# A nanobody on the helices and loops of an archaeal PIN domain

The surface this nanobody covers is a patch of helices and neighbouring loops, where acidic side chains sit among hydrophobic ones. It belongs to an archaeal ribonuclease PIN domain-containing protein. Nothing here is measured at the bench: the structures and binding outcomes are all computed predictions.

Target sequence: MPVVDTNVLIHGRGEISDKILIVPGVPEEVESDGAANVLSNLDYEVQEPDESILEDVKEKSDDINSPTSEVDEKLLALALECSLPLLTDDKALQNLALYTDVEIRGFLDDPIEEKFRWQERCSNCGSEVSSPPCPRCGSRQVSQKQVRCS

Starting nanobody: QVQLVESGGGLVQAGGSLRLSCTASGRTSDISSFAWFRQAPGKERDRVSAILLSLGSTWYHDSVKGRFTISRDNAKNTVYLQMNSLKPEDTAVYYCAARLRGSYSYEGEYDYWGQGTQVTVSS

The two are predicted to dock like this:
């Protein structure tokens, strides 16, 4: 029984045969996308994650500057709480899950295997920048770069 | 192989406290979580509490929230369950269990189990 994100439900219609676990925000996102009939054909259960586990997931997400939504973070917290696999093609959510012991499954593509974090880097010289301007070259242009972690 | 040994069970009056210990030995570096389960006679085995080592998160069954506290001493490979405000319905055999990283079996399935320790709460 995997925990499944909204985009897999919307795009994977008819290919999910197992009972699935989702959070309350997922039905709302499916409805907003105009795909409400997707859920009527699925065997699913809706559950909120434990609040303490969710806070730990949010703390890790903030620590690595993860661009994951609250719904995504609830899905990961629920998978962690229940020791269930997480089915998602979202690379940021897969990455956040790699900081936990949750099994990641991809729907369209294989999941990522190496975790990363986001760092601000100088767009001119590539140096890590905690506060513009860049201490090496003086540029005020920065970008978010994915930096691999071991 | 991982070996789990529980201790600290016994007889206690309602309202009392007990502290259970579970010491892990063997190849413990691959453990992703520990849990305490309990089983009363004729009942299914239920998860009471868990500690999830990746983030240090703790989980409690609603029936024990606010009364039980799980903790870990990483240096001693020991997990504790502090049980306060004990009730007769807490009477059960308590089991320590461990899950390995990458073990994505059925929900609630753990890879290693202790022998169990009896907790009896008298009214």
């Amino acid at each position: 029984m995997p925990v499944v994100d909204t985009n897999v439900l919307i795009h994977g219609r008819g290919e999910i045969s197992d009972k699935i676990l989702i959070v309350p925000g997922v039905p709302e996102e499916v409805e907003s996308d105009g795909a409400a009939n997707v859920l009527s054909n699925l065997d699913y259960e809706v559950q909120e994650p434990d609040e303490s586990i969710l806070e730990d997931v949010k703390e890790k997400s903030d620590d690595i500057n993860s661009p994951t939504s609250e719904v995504d973070e609830k899905l990961l917290a629920l998978a962690l709480e229940c020791s269930l696999p997480l089915l998602t093609d979202d690379k940021a959510l897969q990455n956040l899950a790699l900081y936990t012991d949750v099994e990641i499954r991809g729907f369209l593509d294989d999941p990522i295997e190496e975790k990363f974090r986001w760092q601000e880097r100088c767009s001119n010289c590539g140096s890590e920048v905690s506060s513009p301007p860049c201490p090496r070259c003086g540029s005020r242009q920065v970008s978010q770069k994915q930096v691999r972690c071991s | 192989q991982v070996q789990l040994v529980e201790s600290g069970g016994g007889l206690v009056q309602a309202g009392g406290s007990l502290r259970l210990s579970c010491t892990a030995s063997g190849r413990t570096s691959d453990i992703s979580s520990f849990a305490w389960f309990r089983q009363a006679p004729g009942k299914e085995r239920d998860r009471v509490s868990a500690i999830l080592l990746s983030l240090g998160s703790t989980w409690y069954h609603d029936s024990v929230k606010g009364r039980f506290t799980i903790s870990r001493d990483n240096a001693k490979n020991t997990v504790y369950l502090q049980m306060n405000s004990l009730k007769p319905e807490d009477t059960a055999v308590y089991y320590c269990a461990a899950r390995l990283r990458g073990s994505y079996s059925y929900e609630g399935e753990y890879d290693y189990w202790g022998q169990g320790t009896q907790v009896t709460v008298s009214s």

Numbering runs sequentially along each chain and follows no antibody scheme. Substitutions always refer to the binder. Each round is built on and compared with the baseline, the best design up to that point.

## CDR2 and the helical face

Q: Round 1 makes S54A in CDR2. What does removing a hydroxyl do?

A: Predicted affinity increases sharply. The binder's S54 rests against target T100, and alanine keeps that contact while also packing against target D101. A plausible reading is that this spot, at the end of a target helix, suits a small nonpolar group, whereas a hydroxyl must give up water to sit there. S54A joins the baseline.

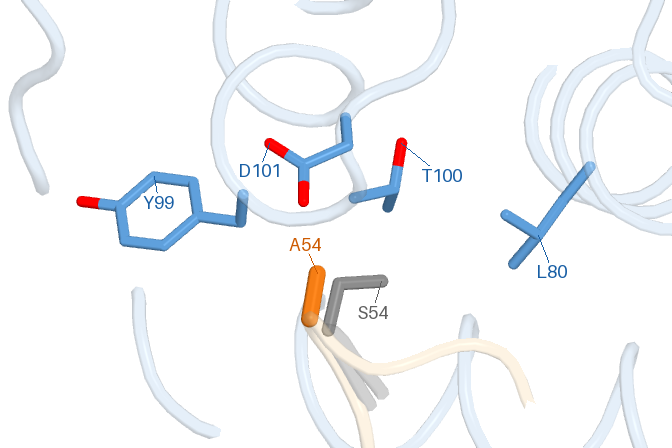
S54A beside target L80, Y99, T100 and D101, with the old side chain in gray, the new one in orange and target residues in blue. Dashes in these pictures mark polar contacts in a single prediction; the discussion ignores those that don't recur across predictions.

Q: Round 2 tries W59E, also in CDR2. How does a glutamate fare in place of the tryptophan?

A: It is predicted to weaken binding greatly. The binder's W59 lies across target D50, I53 and E81 and hydrogen bonds to E81. With glutamate, no reliable bound arrangement emerges. The likely reason is that a broad ring with a hydrogen bond donor gives way to a negative charge facing acidic neighbours. W59 stays.

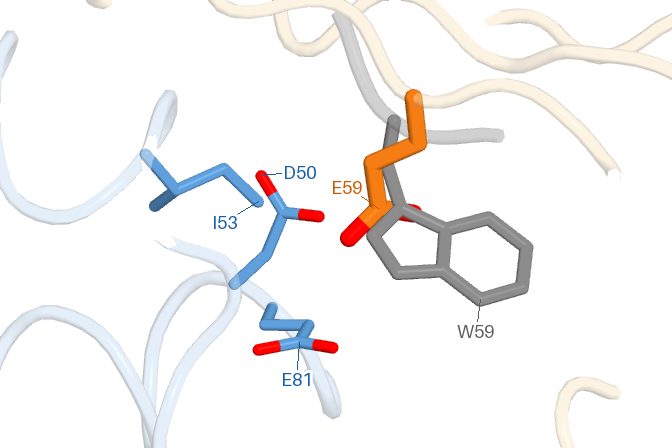
W59E with target D50, I53 and E81.

Q: Round 3 combines A54K in CDR2 with Y106F/Y110H in CDR3. What happens?

A: Predicted affinity decreases steeply. In the baseline, binder A54 sits against target T100 and D101, binder Y106 makes a backbone-to-backbone hydrogen bond with target M1, and binder Y110 grazes target S83. The variant cannot be placed on the target with confidence. Lysine may be too long for the space alanine fills, but the three substitutions arrive together, so none can be singled out. All are dropped.

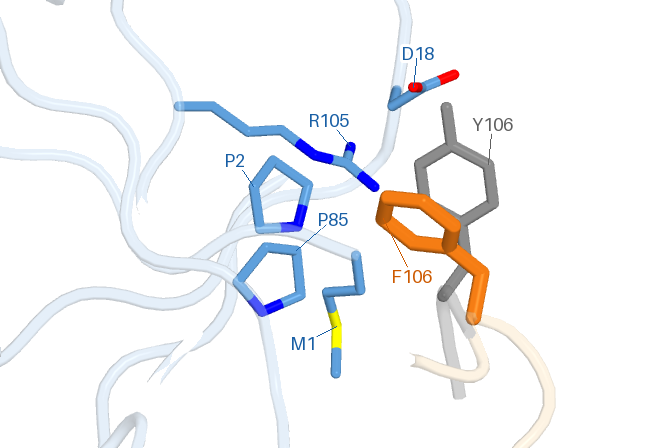
Y106F, with the variant laid onto the earlier design's pose, near target M1, P2, D18, P85 and R105.

## CDR3 and the target's loops

Q: Round 4 puts an aromatic ring into CDR3 with S105Y. What is the effect?

A: The result is a large decrease in predicted affinity. The binder's S105 only brushes the target loop of S83, L84 and P85, and the tyrosine variant has no dependable docked structure. A light contact need not mean spare room, and the ring may crowd the target or disturb the shape of CDR3. The baseline keeps serine.

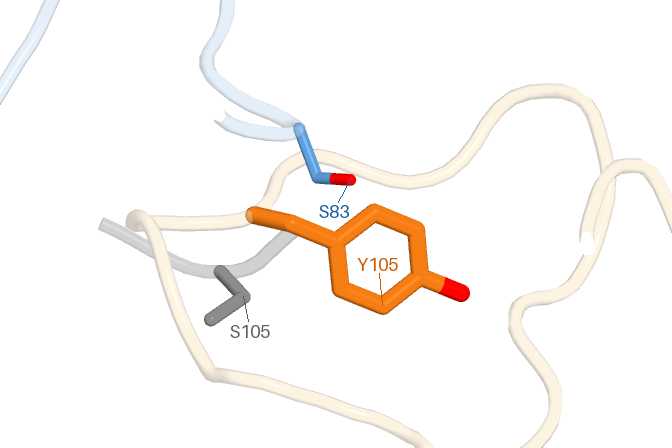
S105Y, with the variant laid onto the earlier design's pose, beside target S83.

Q: Round 5 moves one position along, to Y106D. How does aspartate compare with tyrosine?

A: Y106D is predicted to strengthen binding. Both residues make the same backbone hydrogen bond with target M1, so that contact does not explain the gain. Target R105 is nearby and could favor a negative charge, although that is an inference. Y106D is carried forward alongside S54A.

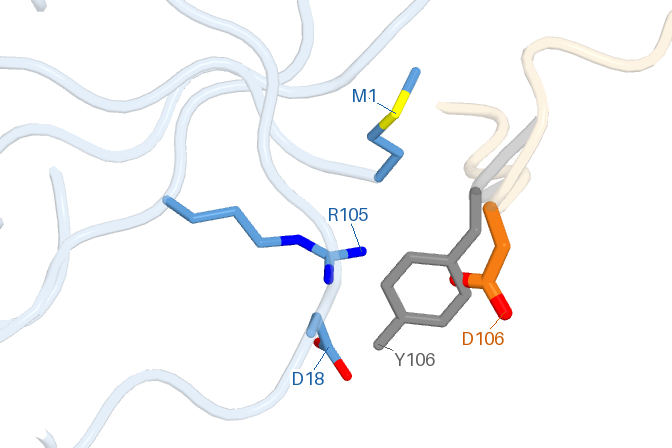
Y106D with target M1, D18 and R105.

Q: Round 6 pairs F34Y in CDR1 with S103G/S105N in CDR3. Where does that leave the design?

A: Predicted affinity is essentially unchanged. Binder position 34 has no consistent contact with the target as either residue. Glycine at binder position 103 gives up a faint contact with target E103, while binder N105 skims target S83 as well as the L84 and P85 that serine reaches. These are small changes at the margins, and the baseline stands.

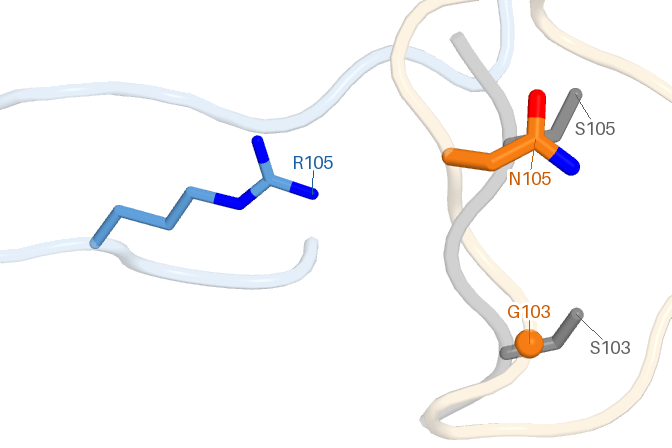
S105N and S103G, shown with target R105.

## CDR1 and the start of CDR2

Q: Round 7 touches all three CDRs with S33A/L52F/S105N. What do they do together?

A: Together they increase predicted affinity. The binder's L52 packs against target I53 and L80, and phenylalanine keeps both while extending to target E81. Binder position 33 stays clear of the target, and N105 again adds a glancing contact with target S83.

Fuller coverage of a hydrophobic patch by the ring is an appealing explanation, particularly as S105N is also part of the neutral round 6. Still, no variant isolates L52F, so the credit belongs to the set. All three enter the baseline.

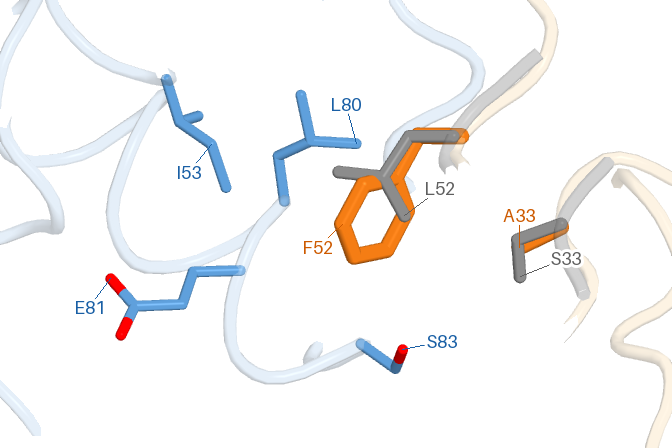
L52F and S33A with target I53, L80, E81 and S83.

Q: Round 8 adds a negative charge to CDR1 with S29D. Does it matter?

A: Predicted affinity holds about level. Neither serine nor aspartate at binder position 29 makes a lasting contact with the target, so the charge is probably too far from the acidic surface to count. The substitution is not kept.

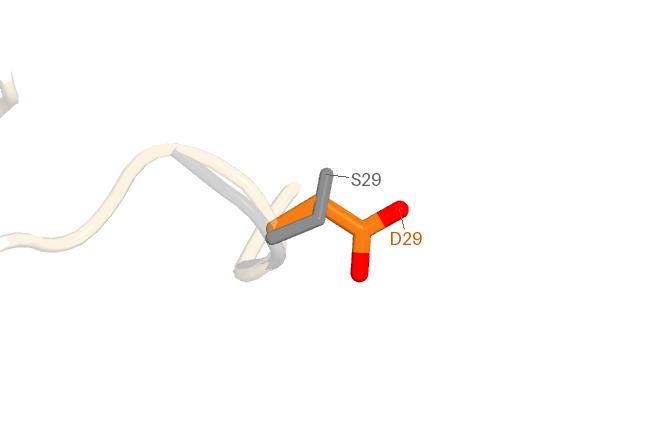
S29D, with no target residue close enough to be drawn.

Q: Round 9 takes F34Y on its own. What does the added hydroxyl do?

A: It makes no appreciable difference to predicted binding. As in round 6, neither ring engages the target in any consistent way, which suggests the hydroxyl has no partner there. The binder retains F34.

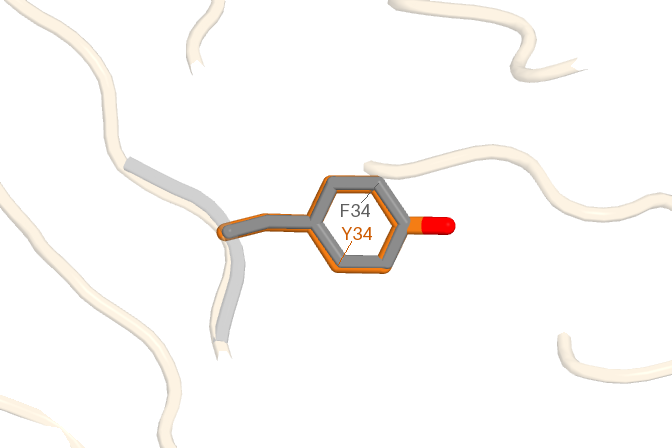
F34Y, which has no target residue near enough to show.

## CDR3 along target S83, E103 and R105

Q: Round 10 makes R99L near the base of CDR3. How does leucine compare with arginine?

A: This substitution is predicted to weaken binding severely. The binder's R99 leans on target S83 and hydrogen bonds to its backbone. A leucine side chain cannot make that bond, and the modelled complex becomes too uncertain to read. In this sequence context, the arginine's contact seems to help hold CDR3 in place. R99 stays.

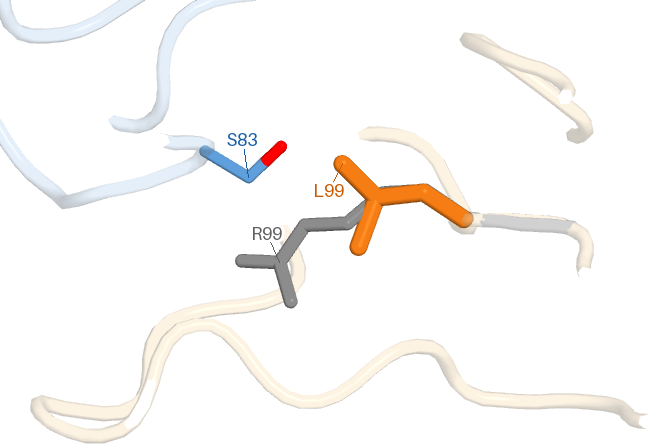
R99L, with the variant laid onto the earlier design's pose, next to target S83.

Q: Round 11 tries S29D/S32A/R99L. What happens when two CDR1 substitutions accompany the leucine?

A: Predicted affinity stays close to the baseline. Binder D29 remains away from the target, A32 packs against target D101 just as serine does, and L99 makes only slight contact with target S83. New contacts appear elsewhere: the binder's framework R47 hydrogen bonds to target S83, binder Y110 packs against that same serine, and binder Y104 forms a backbone hydrogen bond with target E103.

These may compensate for the missing arginine, though the contacts do not reveal why the CDR1 substitutions would allow it. The cost of R99L therefore appears to depend on context. With no gain, the baseline is unchanged.

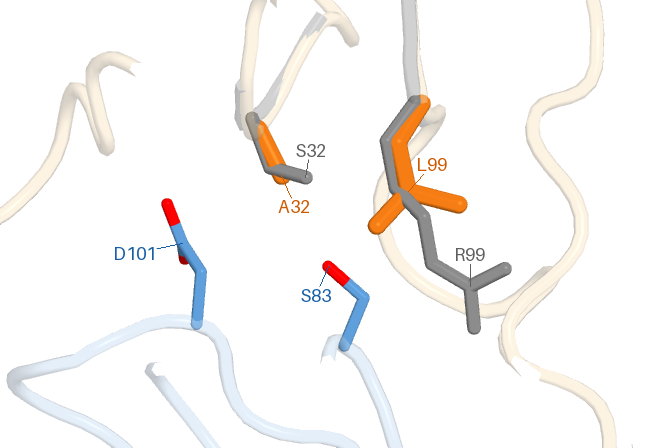
S32A and R99L with target S83 and D101.

Q: Round 12 makes S103N in CDR3. What does a slightly larger polar side chain do?

A: Predicted affinity decreases by a wide margin. The binder's S103 lightly touches target E103, but asparagine ends up grazing target D50, on a different part of the surface. Binder R99 also loses its packing against target S83. This suggests that the binder shifts on the target. Since glycine is tolerated as part of round 6, the position may need a very small residue. Serine remains.

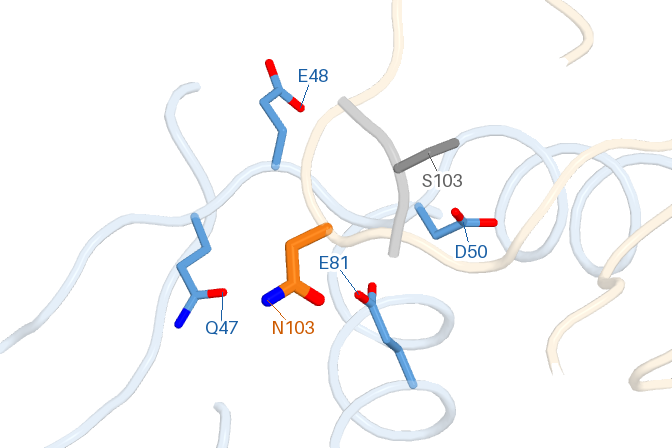
S103N, with the old binder laid onto the new pose, near target Q47, E48, D50 and E81.

Q: Round 13 swaps a ring for a positive charge with Y104K. How does it compare?

A: The two are predicted to bind about equally well. The binder's Y104 packs against target E103 and hydrogen bonds to it, while lysine forms a salt bridge with the same glutamate. One interaction seems to replace the other at similar value, perhaps because water competes for a salt bridge at the rim. The baseline keeps Y104.

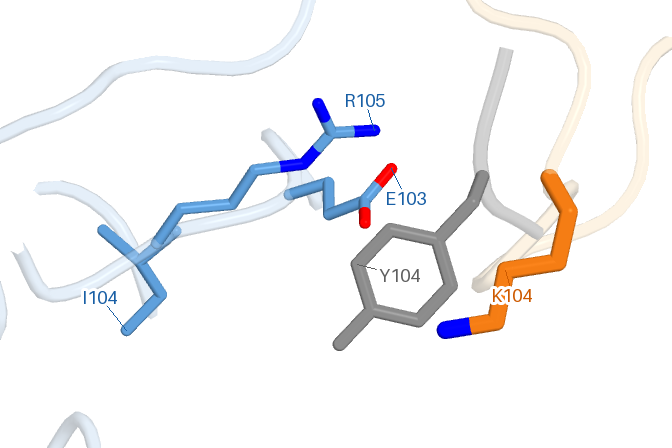
Y104K with target E103, I104 and R105.

Q: Round 14 makes A54S/D106Y/E107D, returning two positions to their starting residues. What follows?

A: The combination is predicted to weaken binding. Binder S54 keeps the packing on target T100 and hydrogen bonds to target D101, where alanine packs. In the current baseline, binder D106 has its backbone bond with target M1 and a salt bridge with target R105, despite lying near the like charge of target D18. Tyrosine only packs against that arginine. Shortening binder E107 to aspartate loses a faint contact with target M1 and keeps one with L84.

The decrease agrees with rounds 1 and 5, though it cannot be divided among the substitutions. It also shows that a new hydrogen bond is no guarantee of a better design. None of the three is adopted.

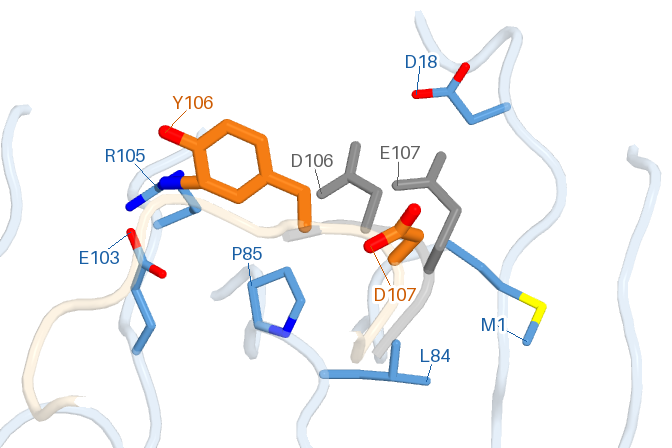
D106Y and E107D with target M1, D18, L84, P85, E103 and R105.

Q: Round 15 gives a CDR3 glycine a side chain with G102N. What is the result?

A: A large drop in affinity is predicted. The binder's G102 makes only marginal contact with target E103, and the asparagine variant yields no trustworthy complex. So slight a contact hardly explains the loss. Glycine may permit a backbone turn or a close approach that asparagine hinders. G102 stays.

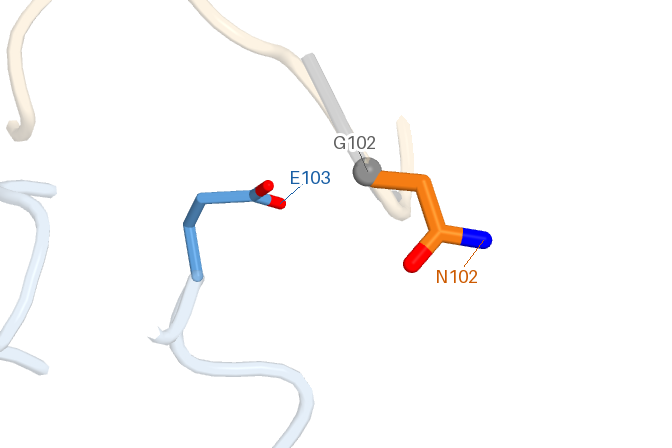
G102N, with the variant laid onto the earlier design's pose, beside target E103.

## The whole interface

The best design is the baseline set in round 7, carrying S33A/L52F/S54A/S105N/Y106D. It is predicted to bind much more strongly than the starting nanobody, and its interface is modelled with confidence.

Final nanobody: QVQLVESGGGLVQAGGSLRLSCTASGRTSDISAFAWFRQAPGKERDRVSAIFLALGSTWYHDSVKGRFTISRDNAKNTVYLQMNSLKPEDTAVYYCAARLRGSYNDEGEYDYWGQGTQVTVSS

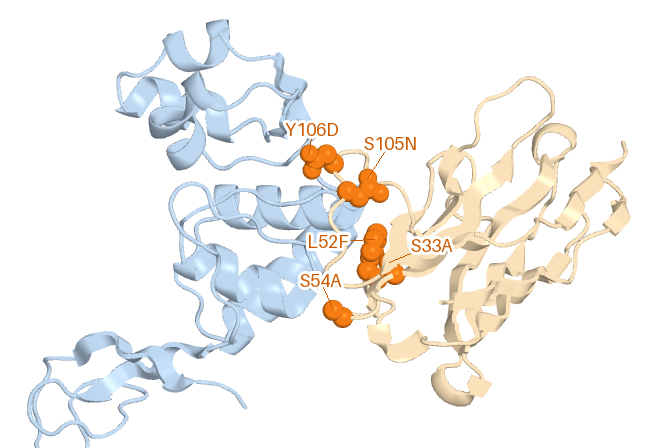
The whole final complex, with the target in pale blue, the binder in pale orange and side chains that differ from the start as orange spheres.

On the target's helices, the predictions favor a largely nonpolar CDR2. Binder W59 covers target D50, I53 and E81 and hydrogen bonds to E81, while F52, gained as part of a set, lies over target I53, L80 and E81. A small alanine at binder position 54 suits target T100 and D101. Binder L55 against target D56, V57, K60 and T100, S57 bonded to target D56, and R47 bonded to the backbone of target E81 complete this face, though none of them is varied here.

Along the target's loops, the predictions favor polar partners. Binder R99 holds the backbone of target S83, and is replaced without loss only alongside other substitutions. Binder R101, also untested, pairs with target D101. Either tyrosine or lysine at binder position 104 serves target E103, and aspartate at binder position 106 suits the site by target M1 and R105.

The predictions argue against an acid at binder position 59 and against added bulk in the middle of CDR3, where they favor glycine at 102, a very small residue at 103, and serine or asparagine over tyrosine at 105. The substitutions tried at binder positions 29 and 34, away from the target, offer no predicted gain.